User: What surface does this antibody Fv cover on the KEOPS complex subunit Pcc1? These are the starting sequences.

Target: MDQSAREVLLYGDDRMAVTSTNDSAATTTAVVTIRIPCGADGDLVTDAEERLSRVKDVNSVTIDKLHSIDPNLSATVITIEITLHWTATMTDEEISDRLAEVSGLESVQWAE

Starting Fv: VH: EVQLVESGGGLVKPGGSLRLSCAASGFTFSSYWMHWVRQTPEKRLEWVATINTDGSKTYFPDSVKGRFTISRDNAKNSLYLQMNSLRAEDTAVYYCARDYSEYDGSYILALDVWGQGTTVTVSS VL: DIVMTQTPLSLSVTPGQPASISCKSSQRSNRSNNILIFNWYLQKPGQSPQLLIYYKRFRYSGVPDRFSGSGSGTDFTLKISRVEAEDVGVYYCMQFRQGPATFGGGTKVEIK

Folding the sequences together gives this model.
């Protein structure tokens, strides 16, 4: 029952449309894809939230929507819409550098 | 206007067959997983069948496996449920439902659009 | 198959007062029965079911924020912070972990 999302993965880094017209001084809205290893007993979204909350300069993370679950790998890949509340105003390069440290993060899509 | 409309319900004797149809409109039908869910006279909801976007994968509970077949025709925006060897306990309102899943057919089993239902009565 | 037990079977609520509905899955003592997918549906009188909450806590589009879902493992709760007349109907939980997806037996909510 868990093979259904393999076709989604074939497009790899294809972006889902995310519109953000307001970059407040300390927030970023994005759609991210995160790989969570199989066998975890916990909530996949909570695990992702915890990983994102450990990012340097993140004050808090809000998970706004769950877009998809792909349970057909040695891990489960989830696609979630998030809002990151930074401790300070961030540039796109700084945000990318911070997110590069998130274990399992596979893609990020945000609006200009 | 996203819409699902079921048809084909009716009265049938035990052991008989029926084919239900579901016409979809207002969305890209071929991008979504589709489901059948039934509601018994006691108002219990029961999952009946699931089909992925291109119809290559289908899933059923043991109660209907081997008797029911789910199919789709993406060119006609139509979903079907073939019900064979019907039993009294198959009496229910049958709903087609769309999975919330978006582009590329990933699923979360969140049924966000339902039809109005079609009634199947299996009685002697 | 996992059995979902909803409590209470019915609620009679004064308009403006909170309501809480519980859904618990069957347990096995030697295995994890943690639910992967857990949703709430409302069936208003004479209507088809409608999605309220998906993946434990996410509100579907257009669902008022007085509805909230919570829970983990095998125990889940739907809360309505202030019940309104339009909230009348039967509430169903639905789970999936493995095997067939199953629904709870329903909780009827009415205004007194």
């Amino acid at each position: 029952m868990d093979q259904s999302a393999r076709e989604v993965l074939l497009y790899g880094d294809d972006r889902m449309a995310v519109t953000s017209t307001n970059d407040s001084a300390a927030t970023t809205t994005a759609v991210v894809t995160i790989r969570i290893p199989c066998g975890a007993d916990g909530d996949l979204v909570t695990d992702a939230e915890e990983r994102l909350s450990r990012v340097k300069d993140v004050n808090s993370v809000t998970i706004d929507k769950l877009h998809s679950i792909d349970p057909n790998l040695s891990a489960t890949v989830i696609t979630i819409e998030i809002t990151l509340h930074w401790t300070a105003t961030m540039t796109d390069e700084e945000i990318s550098d911070r997110l590069a440290e998130v274990s399992g993060l596979e893609s990020v899509q945000w609006a200009e | 206007e996203v819409q699902l409309v079921e048809s084909g319900g009716g009265l049938v004797k035990p052991g008989g067959s029926l084919r239900l149809s579901c016409a979809a409109s207002g969305f890209t039908f071929s991008s979504y997983w589709m489901h059948w869910v039934r509601q018994t006279p006691e108002k219990r909801l029961e999952w009946v069948a699931t089909i992925n976007t291109d119809g290559s994968k289908t899933y059923f509970p043991d109660s209907v496996k081997g008797r029911f077949t789910i199919s789709r025709d993406n060119a006609k925006n139509s979903l079907y449920l073939q019900m064979n060897s019907l039993r009294a306990e198959d009496t229910a309102v049958y709903y087609c439902a769309r999975d919330y899943s978006e582009y590329d057919g990933s699923y979360i089993l969140a049924l966000d659009v339902w039809g109005q239902g079609t009634t199947v009565t299996v009685s002697s | 198959d996992i059995v979902m037990t909803q409590t209470p079977l019915s609620l009679s609520v004064t308009p403006g007062q909170p309501a809480s509905i519980s859904c618990k899955s069957s347990q096995r003592s030697n295995r994890s029965n943690n639910i992967l997918i857990f949703n709430w549906y409302l069936q208003k009188p004479g209507q088809s079911p409608q999605l309220l909450i998906y993946y434990k806590r996410f509100r579907y589009s257009g669902v008022p924020d007085r509805f909230s879902g919570s829970g983990s493992g095998t125990d889940f709760t739907l809360k309505i912070s202030r019940v309104e007349a339009e909230d009348v109907g039967v509430y169903y939980c639905m789970q999936f972990r493995q095997g067939p997806a199953t629904f709870g037996g329903g909780t009827k909510v009415e205004i007194k």

Reply: The surface in question comprises a loop, the short helix after it and neighbouring strand segments, mixing acidic and hydrophobic side chains. All structures here are computed predictions, and all outcomes come from scoring their interfaces, with nothing measured. The starting Fv, which has no reliable pose on the target, is the reference until a mutant surpasses it. Binder residues carry VH or VL, and numbering runs sequentially along each chain.

User: What does VH Glu102Asn + VL Phe58Asp do?

Reply: This mutant is inferior by the score. It removes a negative charge from CDR-H3 and puts one in place of an aromatic ring in CDR-L2. Neither it nor the reference is placed reliably, so contacts cannot explain the loss.

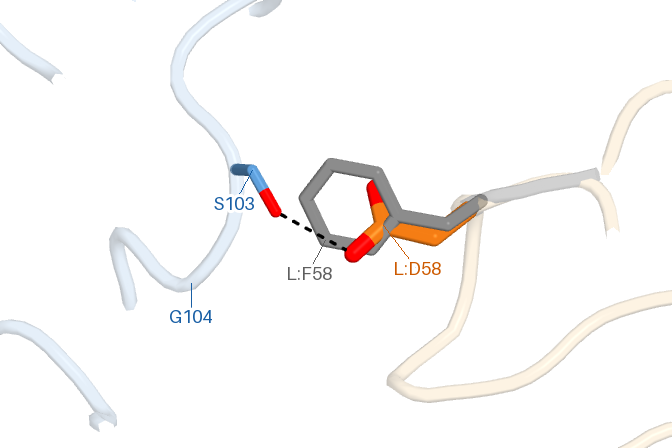
VL Phe58Asp is shown with the old binder laid onto the new pose, the old side chain gray, the new one orange, and target Ser103 and Gly104 blue. Dashes in these pictures mark polar contacts in a single prediction; the text follows the consensus of the predictions, so the two can differ.

User: And VL Phe58Trp?

Reply: It is also inferior by the score. Tryptophan keeps this CDR-L2 position aromatic while enlarging it, but without a dependable pose, poor fit is only a guess.

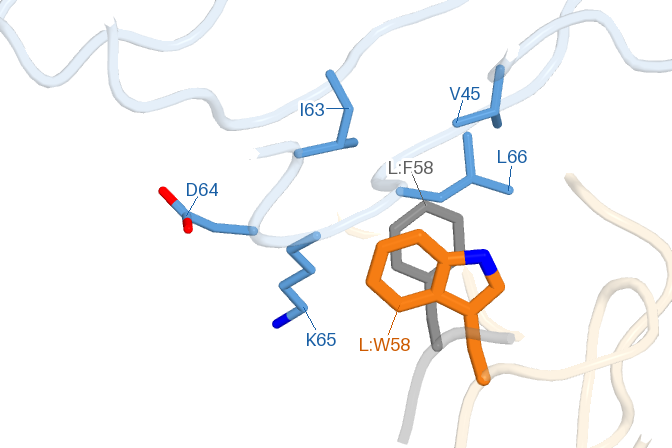
VL Phe58Trp is shown with target Val45, Ile63, Asp64, Lys65 and Leu66.

User: How does VH Tyr103Phe fare?

Reply: The score is essentially unchanged, so the reference stays. This CDR-H3 ring loses its hydroxyl, and the Fv's placement remains uncertain.

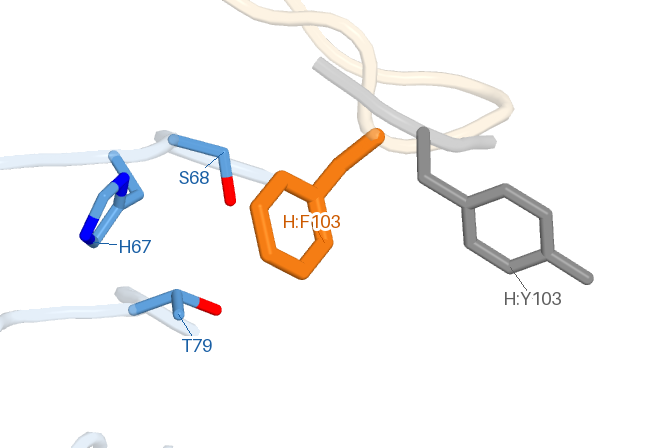
VH Tyr103Phe appears with target His67, Ser68 and Thr79, the old binder laid onto the new pose.

User: What about VH Tyr107Ile?

Reply: By the score, it is inferior to the starting Fv. A smaller, branched aliphatic side chain replaces an aromatic one in CDR-H3, with no trustworthy contacts before or after to show why that hurts.

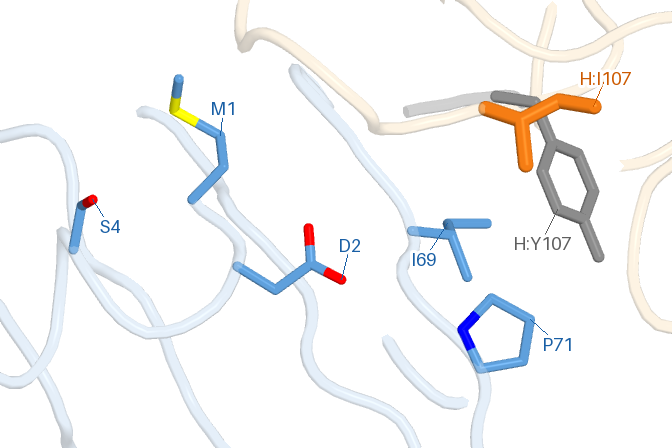
VH Tyr107Ile is drawn with target Met1, Asp2, Ser4, Ile69 and Pro71.

User: What happens with VH Thr53Lys?

Reply: It scores about level with the reference and is not kept. A long, positively charged side chain in place of a small polar one in CDR-H2 leaves the pose unresolved.

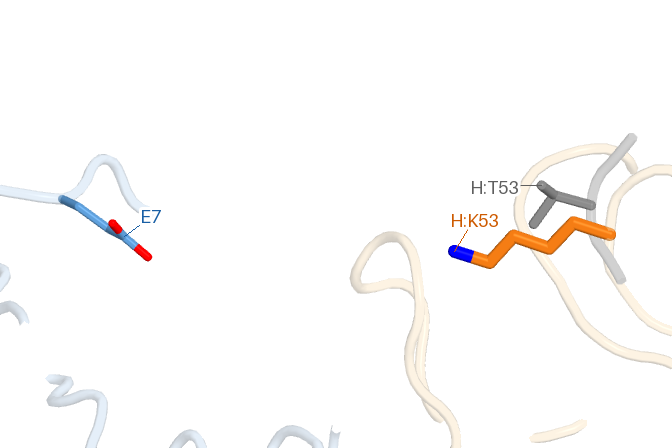
VH Thr53Lys is shown with target Glu7.

User: And VL Tyr55Met?

Reply: That mutant is inferior by the score. Flexible methionine keeps some hydrophobic character in CDR-L2 but gives up the ring and hydroxyl. Neither version docks clearly enough to tie the loss to a contact.

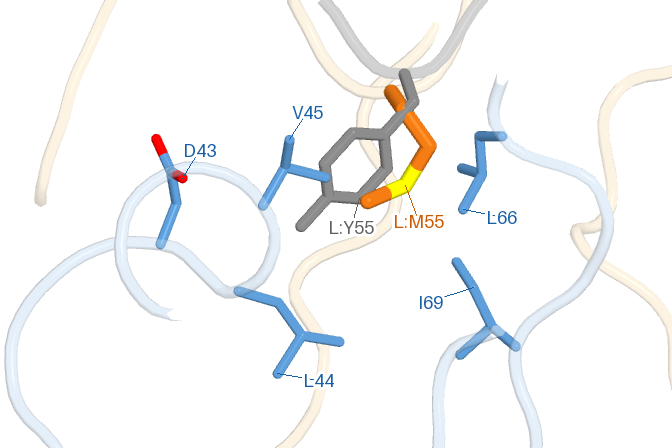
VL Tyr55Met appears with target Asp43, Leu44, Val45, Leu66 and Ile69.

User: What does VL Phe96Met do?

Reply: The score barely moves, and the starting Fv remains the reference. With either a ring or a flexible chain at this CDR-L3 position, no dependable pose emerges.

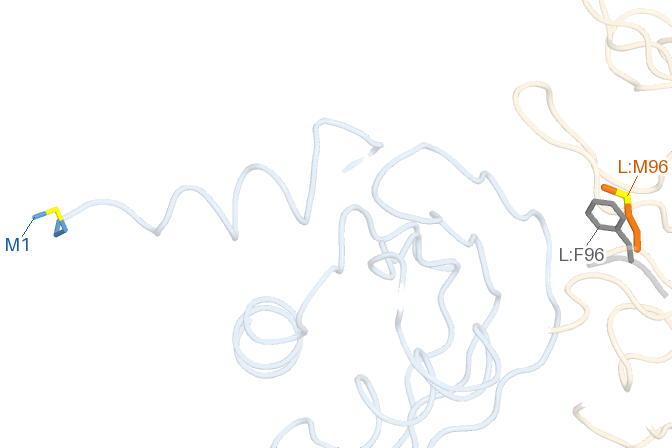
VL Phe96Met is drawn with target Met1.

User: How about VL Asn34Gly?

Reply: It is superior by the score and becomes the reference. Where the Fv had no reliable placement, it now has one, with this CDR-L1 glycine grazing target Ala40, Gly42, Asp43 and Leu44. Glycine lacks a side chain and permits unusual backbone angles, so it plausibly lets CDR-L1 settle where the target's loop enters the helix.

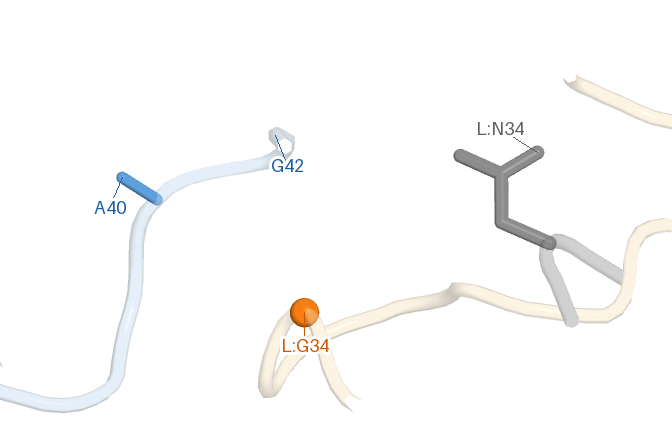
VL Asn34Gly is shown with target Ala40 and Gly42, the old binder laid onto the new pose.

User: What comes of VH Ile108Val + VL Tyr54Arg?

Reply: This pair is far inferior by the score. In the reference, VH Ile108 of CDR-H3 rests against target Ser68 and Ile69, while the framework residue VL Tyr54 lies against target Leu66 and hydrogen-bonds to its backbone. The mutant loses its defined pose. Shortening the isoleucine or bringing a charge beside the leucine could each be responsible.

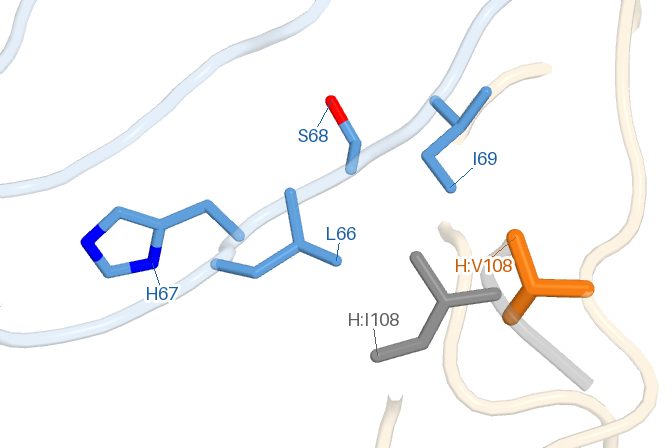
VH Ile108Val appears with target Leu66, His67, Ser68 and Ile69.

User: And VH Tyr100Leu?

Reply: It is comparable by the score, so the tyrosine stays. This CDR-H3 residue only brushes target Lys65, Leu66 and His67, and the leucine brushes just Leu66. There seems to be little to lose here in this pose.

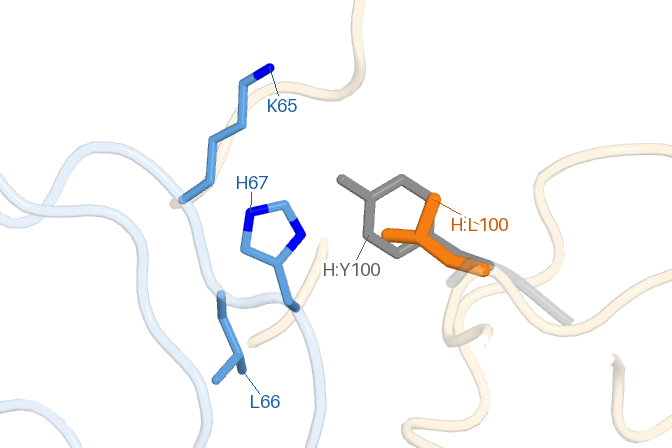
VH Tyr100Leu is drawn with target Lys65, Leu66 and His67.

User: How does VL Ile37Arg + VL Phe58Met compare?

Reply: By the score it is far inferior. VL Ile37 in CDR-L1 lightly touches target Ile69 in the reference, and VL Phe58 sits against target Val45, Ile63, Asp64, Lys65 and Leu66. The mutant can no longer be placed reliably. Arginine may be unwelcome beside a hydrophobic residue, and methionine may cover that patch less well than a ring, but the effects are not separated.

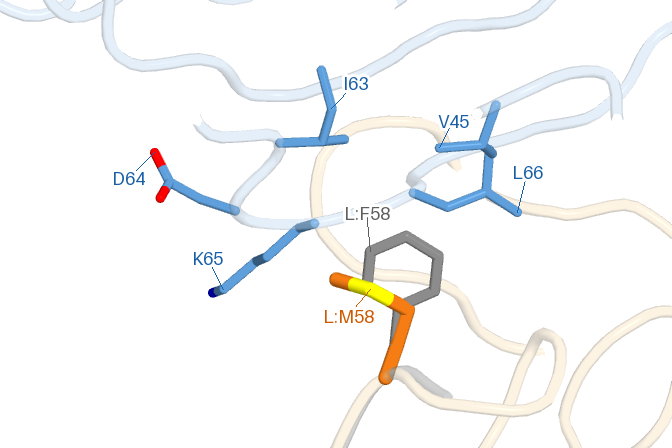
VL Phe58Met is shown with target Val45 and Ile63 through Leu66, the mutant laid onto the earlier design's pose.

User: What about VL Arg57Tyr?

Reply: It roughly ties with the reference and is not carried forward. The CDR-L2 arginine skims target Val45, whereas the tyrosine hydrogen-bonds to target Asp43 and the pose shifts. A new hydrogen bond need not improve the interface as a whole.

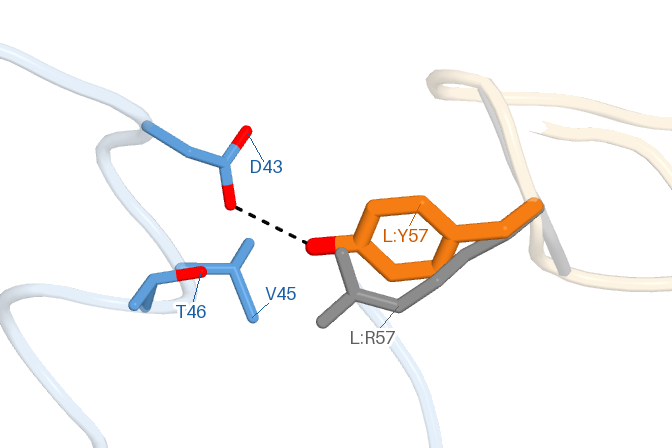
VL Arg57Tyr appears with target Asp43, Val45 and Thr46, the old binder laid onto the new pose.

User: What does VH Ser31Asn + VH Ile108Pro do?

Reply: It is far superior by the score, and both replacements join VL Asn34Gly in the reference. VH position 31, in CDR-H1, makes no consistent target contact before or after. The proline makes none either, giving up the isoleucine's packing against target Ser68 and Ile69. However, the pose shifts, and VH Tyr107 gains packing against target Ile69, as does VH Leu109 against target Leu66. Proline restricts the backbone and may shape CDR-H3 so that its neighbours fit better, though neither replacement can be credited alone.

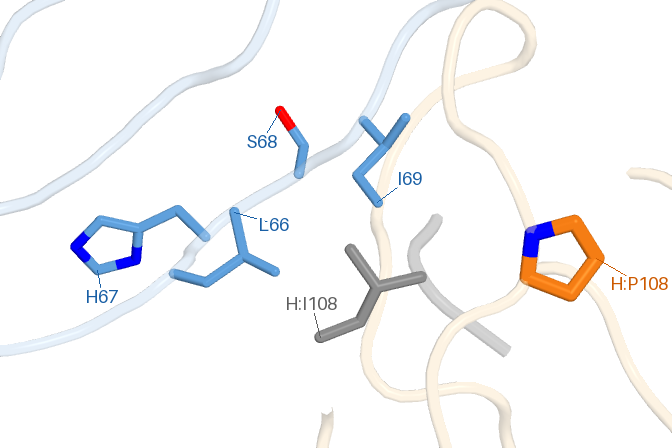
VH Ile108Pro is drawn with target Leu66, His67, Ser68 and Ile69.

User: And VH Tyr107Phe + VL Phe58Tyr?

Reply: The mutant is far inferior by the score. VH Phe107 keeps the tyrosine's backbone-to-backbone hydrogen bond with target Ile69 and its packing against Ile69 and Pro71. VL Tyr58 still meets target Val45 and Ile63 but loses Asp64, Lys65 and Leu66. That suggests the added hydroxyl fits this partly hydrophobic patch poorly, although the VH replacement may contribute too.

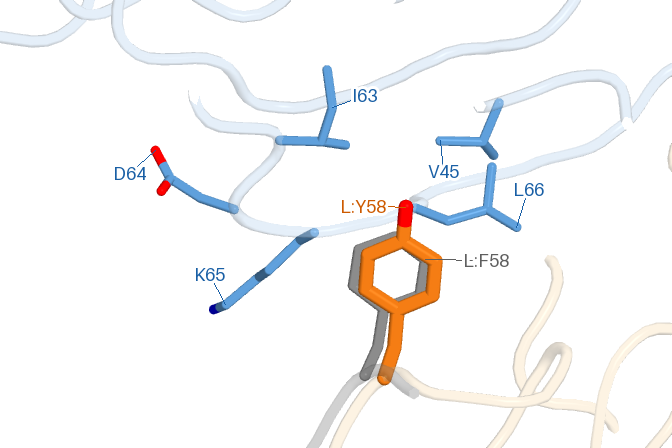
VL Phe58Tyr is shown with target Val45, Ile63, Asp64, Lys65 and Leu66.

User: How does VH Tyr107Ile + VH Leu109Ile fare?

Reply: Superior by the score, it becomes the reference. VH Ile107 retains the backbone hydrogen bond with target Ile69 and the packing against Ile69 and Pro71. At VH position 109, packing moves from target Leu66 and Ile69 to Ser68 and Ile69. Elsewhere in CDR-H3, VH Tyr100 gains a hydrogen bond to the backbone of target Leu66, VH Tyr103 meets target Asp70, and VH Ser106 meets target Ser68.

Isoleucine favors an extended backbone, which may help align the loop along the target's strand. Yet VH Tyr107Ile alone is inferior in the starting Fv, so its effect appears to depend on the accompanying replacement or on those already adopted.

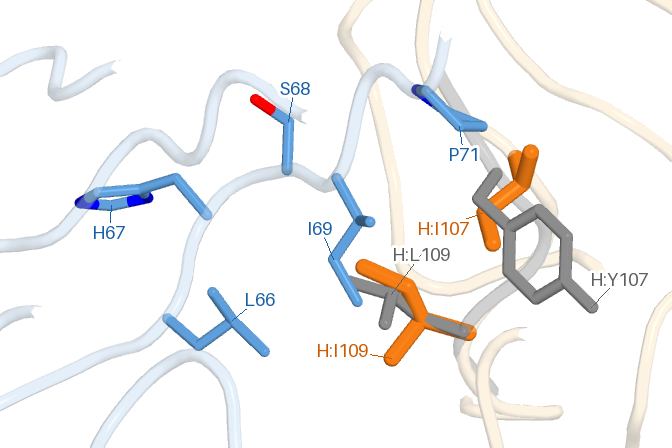
VH Tyr107Ile + VH Leu109Ile appears with target Leu66, His67, Ser68, Ile69 and Pro71.

User: What happens with VH Tyr100Leu + VL Arg57Tyr?

Reply: It is inferior by the score, so the reference holds. VH Leu100 loses the tyrosine's hydrogen bond to the backbone of target Leu66 and merely grazes Leu66 and His67. VL Tyr57 trades the arginine's faint contacts with target Val45, Thr46, Glu49 and Ile63 for a hydrogen bond to Asp43 and packing against Val45. Each replacement alone is neutral in an earlier reference, and the likely difference is that VH Tyr100 now has a hydrogen bond to lose.

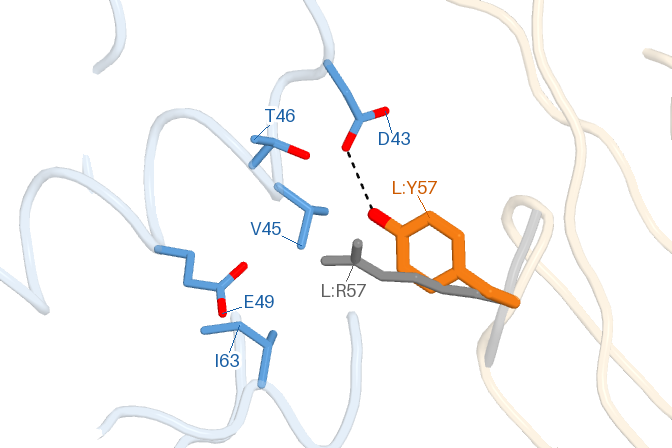
VL Arg57Tyr is drawn with target Asp43, Val45, Thr46, Glu49 and Ile63.

User: Which design is best overall?

Reply: It is the one carrying VH Ser31Asn + VH Tyr107Ile + VH Ile108Pro + VH Leu109Ile + VL Asn34Gly. It is far superior to the start by the score, and its interface is predicted with moderate confidence.

Final Fv: VH: EVQLVESGGGLVKPGGSLRLSCAASGFTFSNYWMHWVRQTPEKRLEWVATINTDGSKTYFPDSVKGRFTISRDNAKNSLYLQMNSLRAEDTAVYYCARDYSEYDGSIPIALDVWGQGTTVTVSS VL: DIVMTQTPLSLSVTPGQPASISCKSSQRSNRSNGILIFNWYLQKPGQSPQLLIYYKRFRYSGVPDRFSGSGSGTDFTLKISRVEAEDVGVYYCMQFRQGPATFGGGTKVEIK

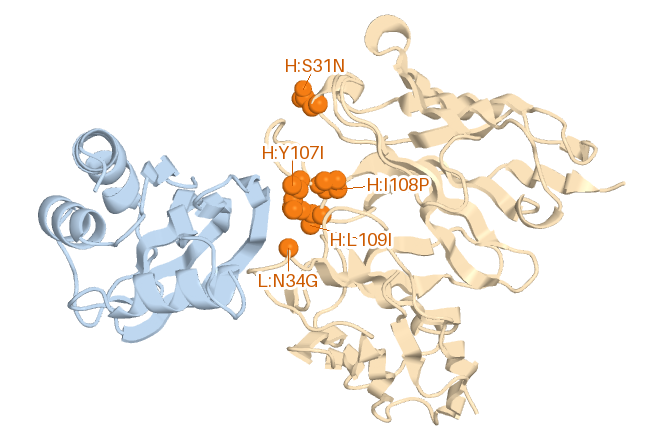
The whole final complex shows the target in pale blue and the binder in pale orange, with side chains that differ from the start as orange spheres.

User: What does this target want from a binder?

Reply: The predictions favor hydrophobic cover over target Val45, Leu66, Ile69 and Pro71, together with hydrogen bonds to the strand's backbone. VH Ser106 and the backbone of VH Ile107 bond to target Ile69, while VH Tyr100 and VL Tyr54 bond to target Leu66. Branched aliphatic side chains at VH Ile107, VH Ile109, VL Ile35 and VL Ile37 gather around target Ile69, and the rings of VL Tyr55 and VL Phe58 cover target Val45 and Leu66.

At the acidic loop and helix, they favor positive and polar partners. VL Arg31 forms a salt bridge with target Asp47 and hydrogen-bonds to the backbone of Ala40, Asp41 and Gly42. Target Asp43 takes a salt bridge from VL Lys56 and a hydrogen bond from VL Tyr55. These salt bridges are modelled, but no replacement tests them. Loop shape also seems to matter, with glycine favored at VL position 34 and proline at VH position 108, the latter seen only alongside VH Asn31.

The predictions argue against replacing VL Phe58, since every mutant that does so is inferior, though only tryptophan is tested alone. They also disfavor methionine at VL position 55 and, on evidence from paired replacements, arginine at VL position 37 or 54 and the loss of VH Tyr100 once it bonds to the target's backbone.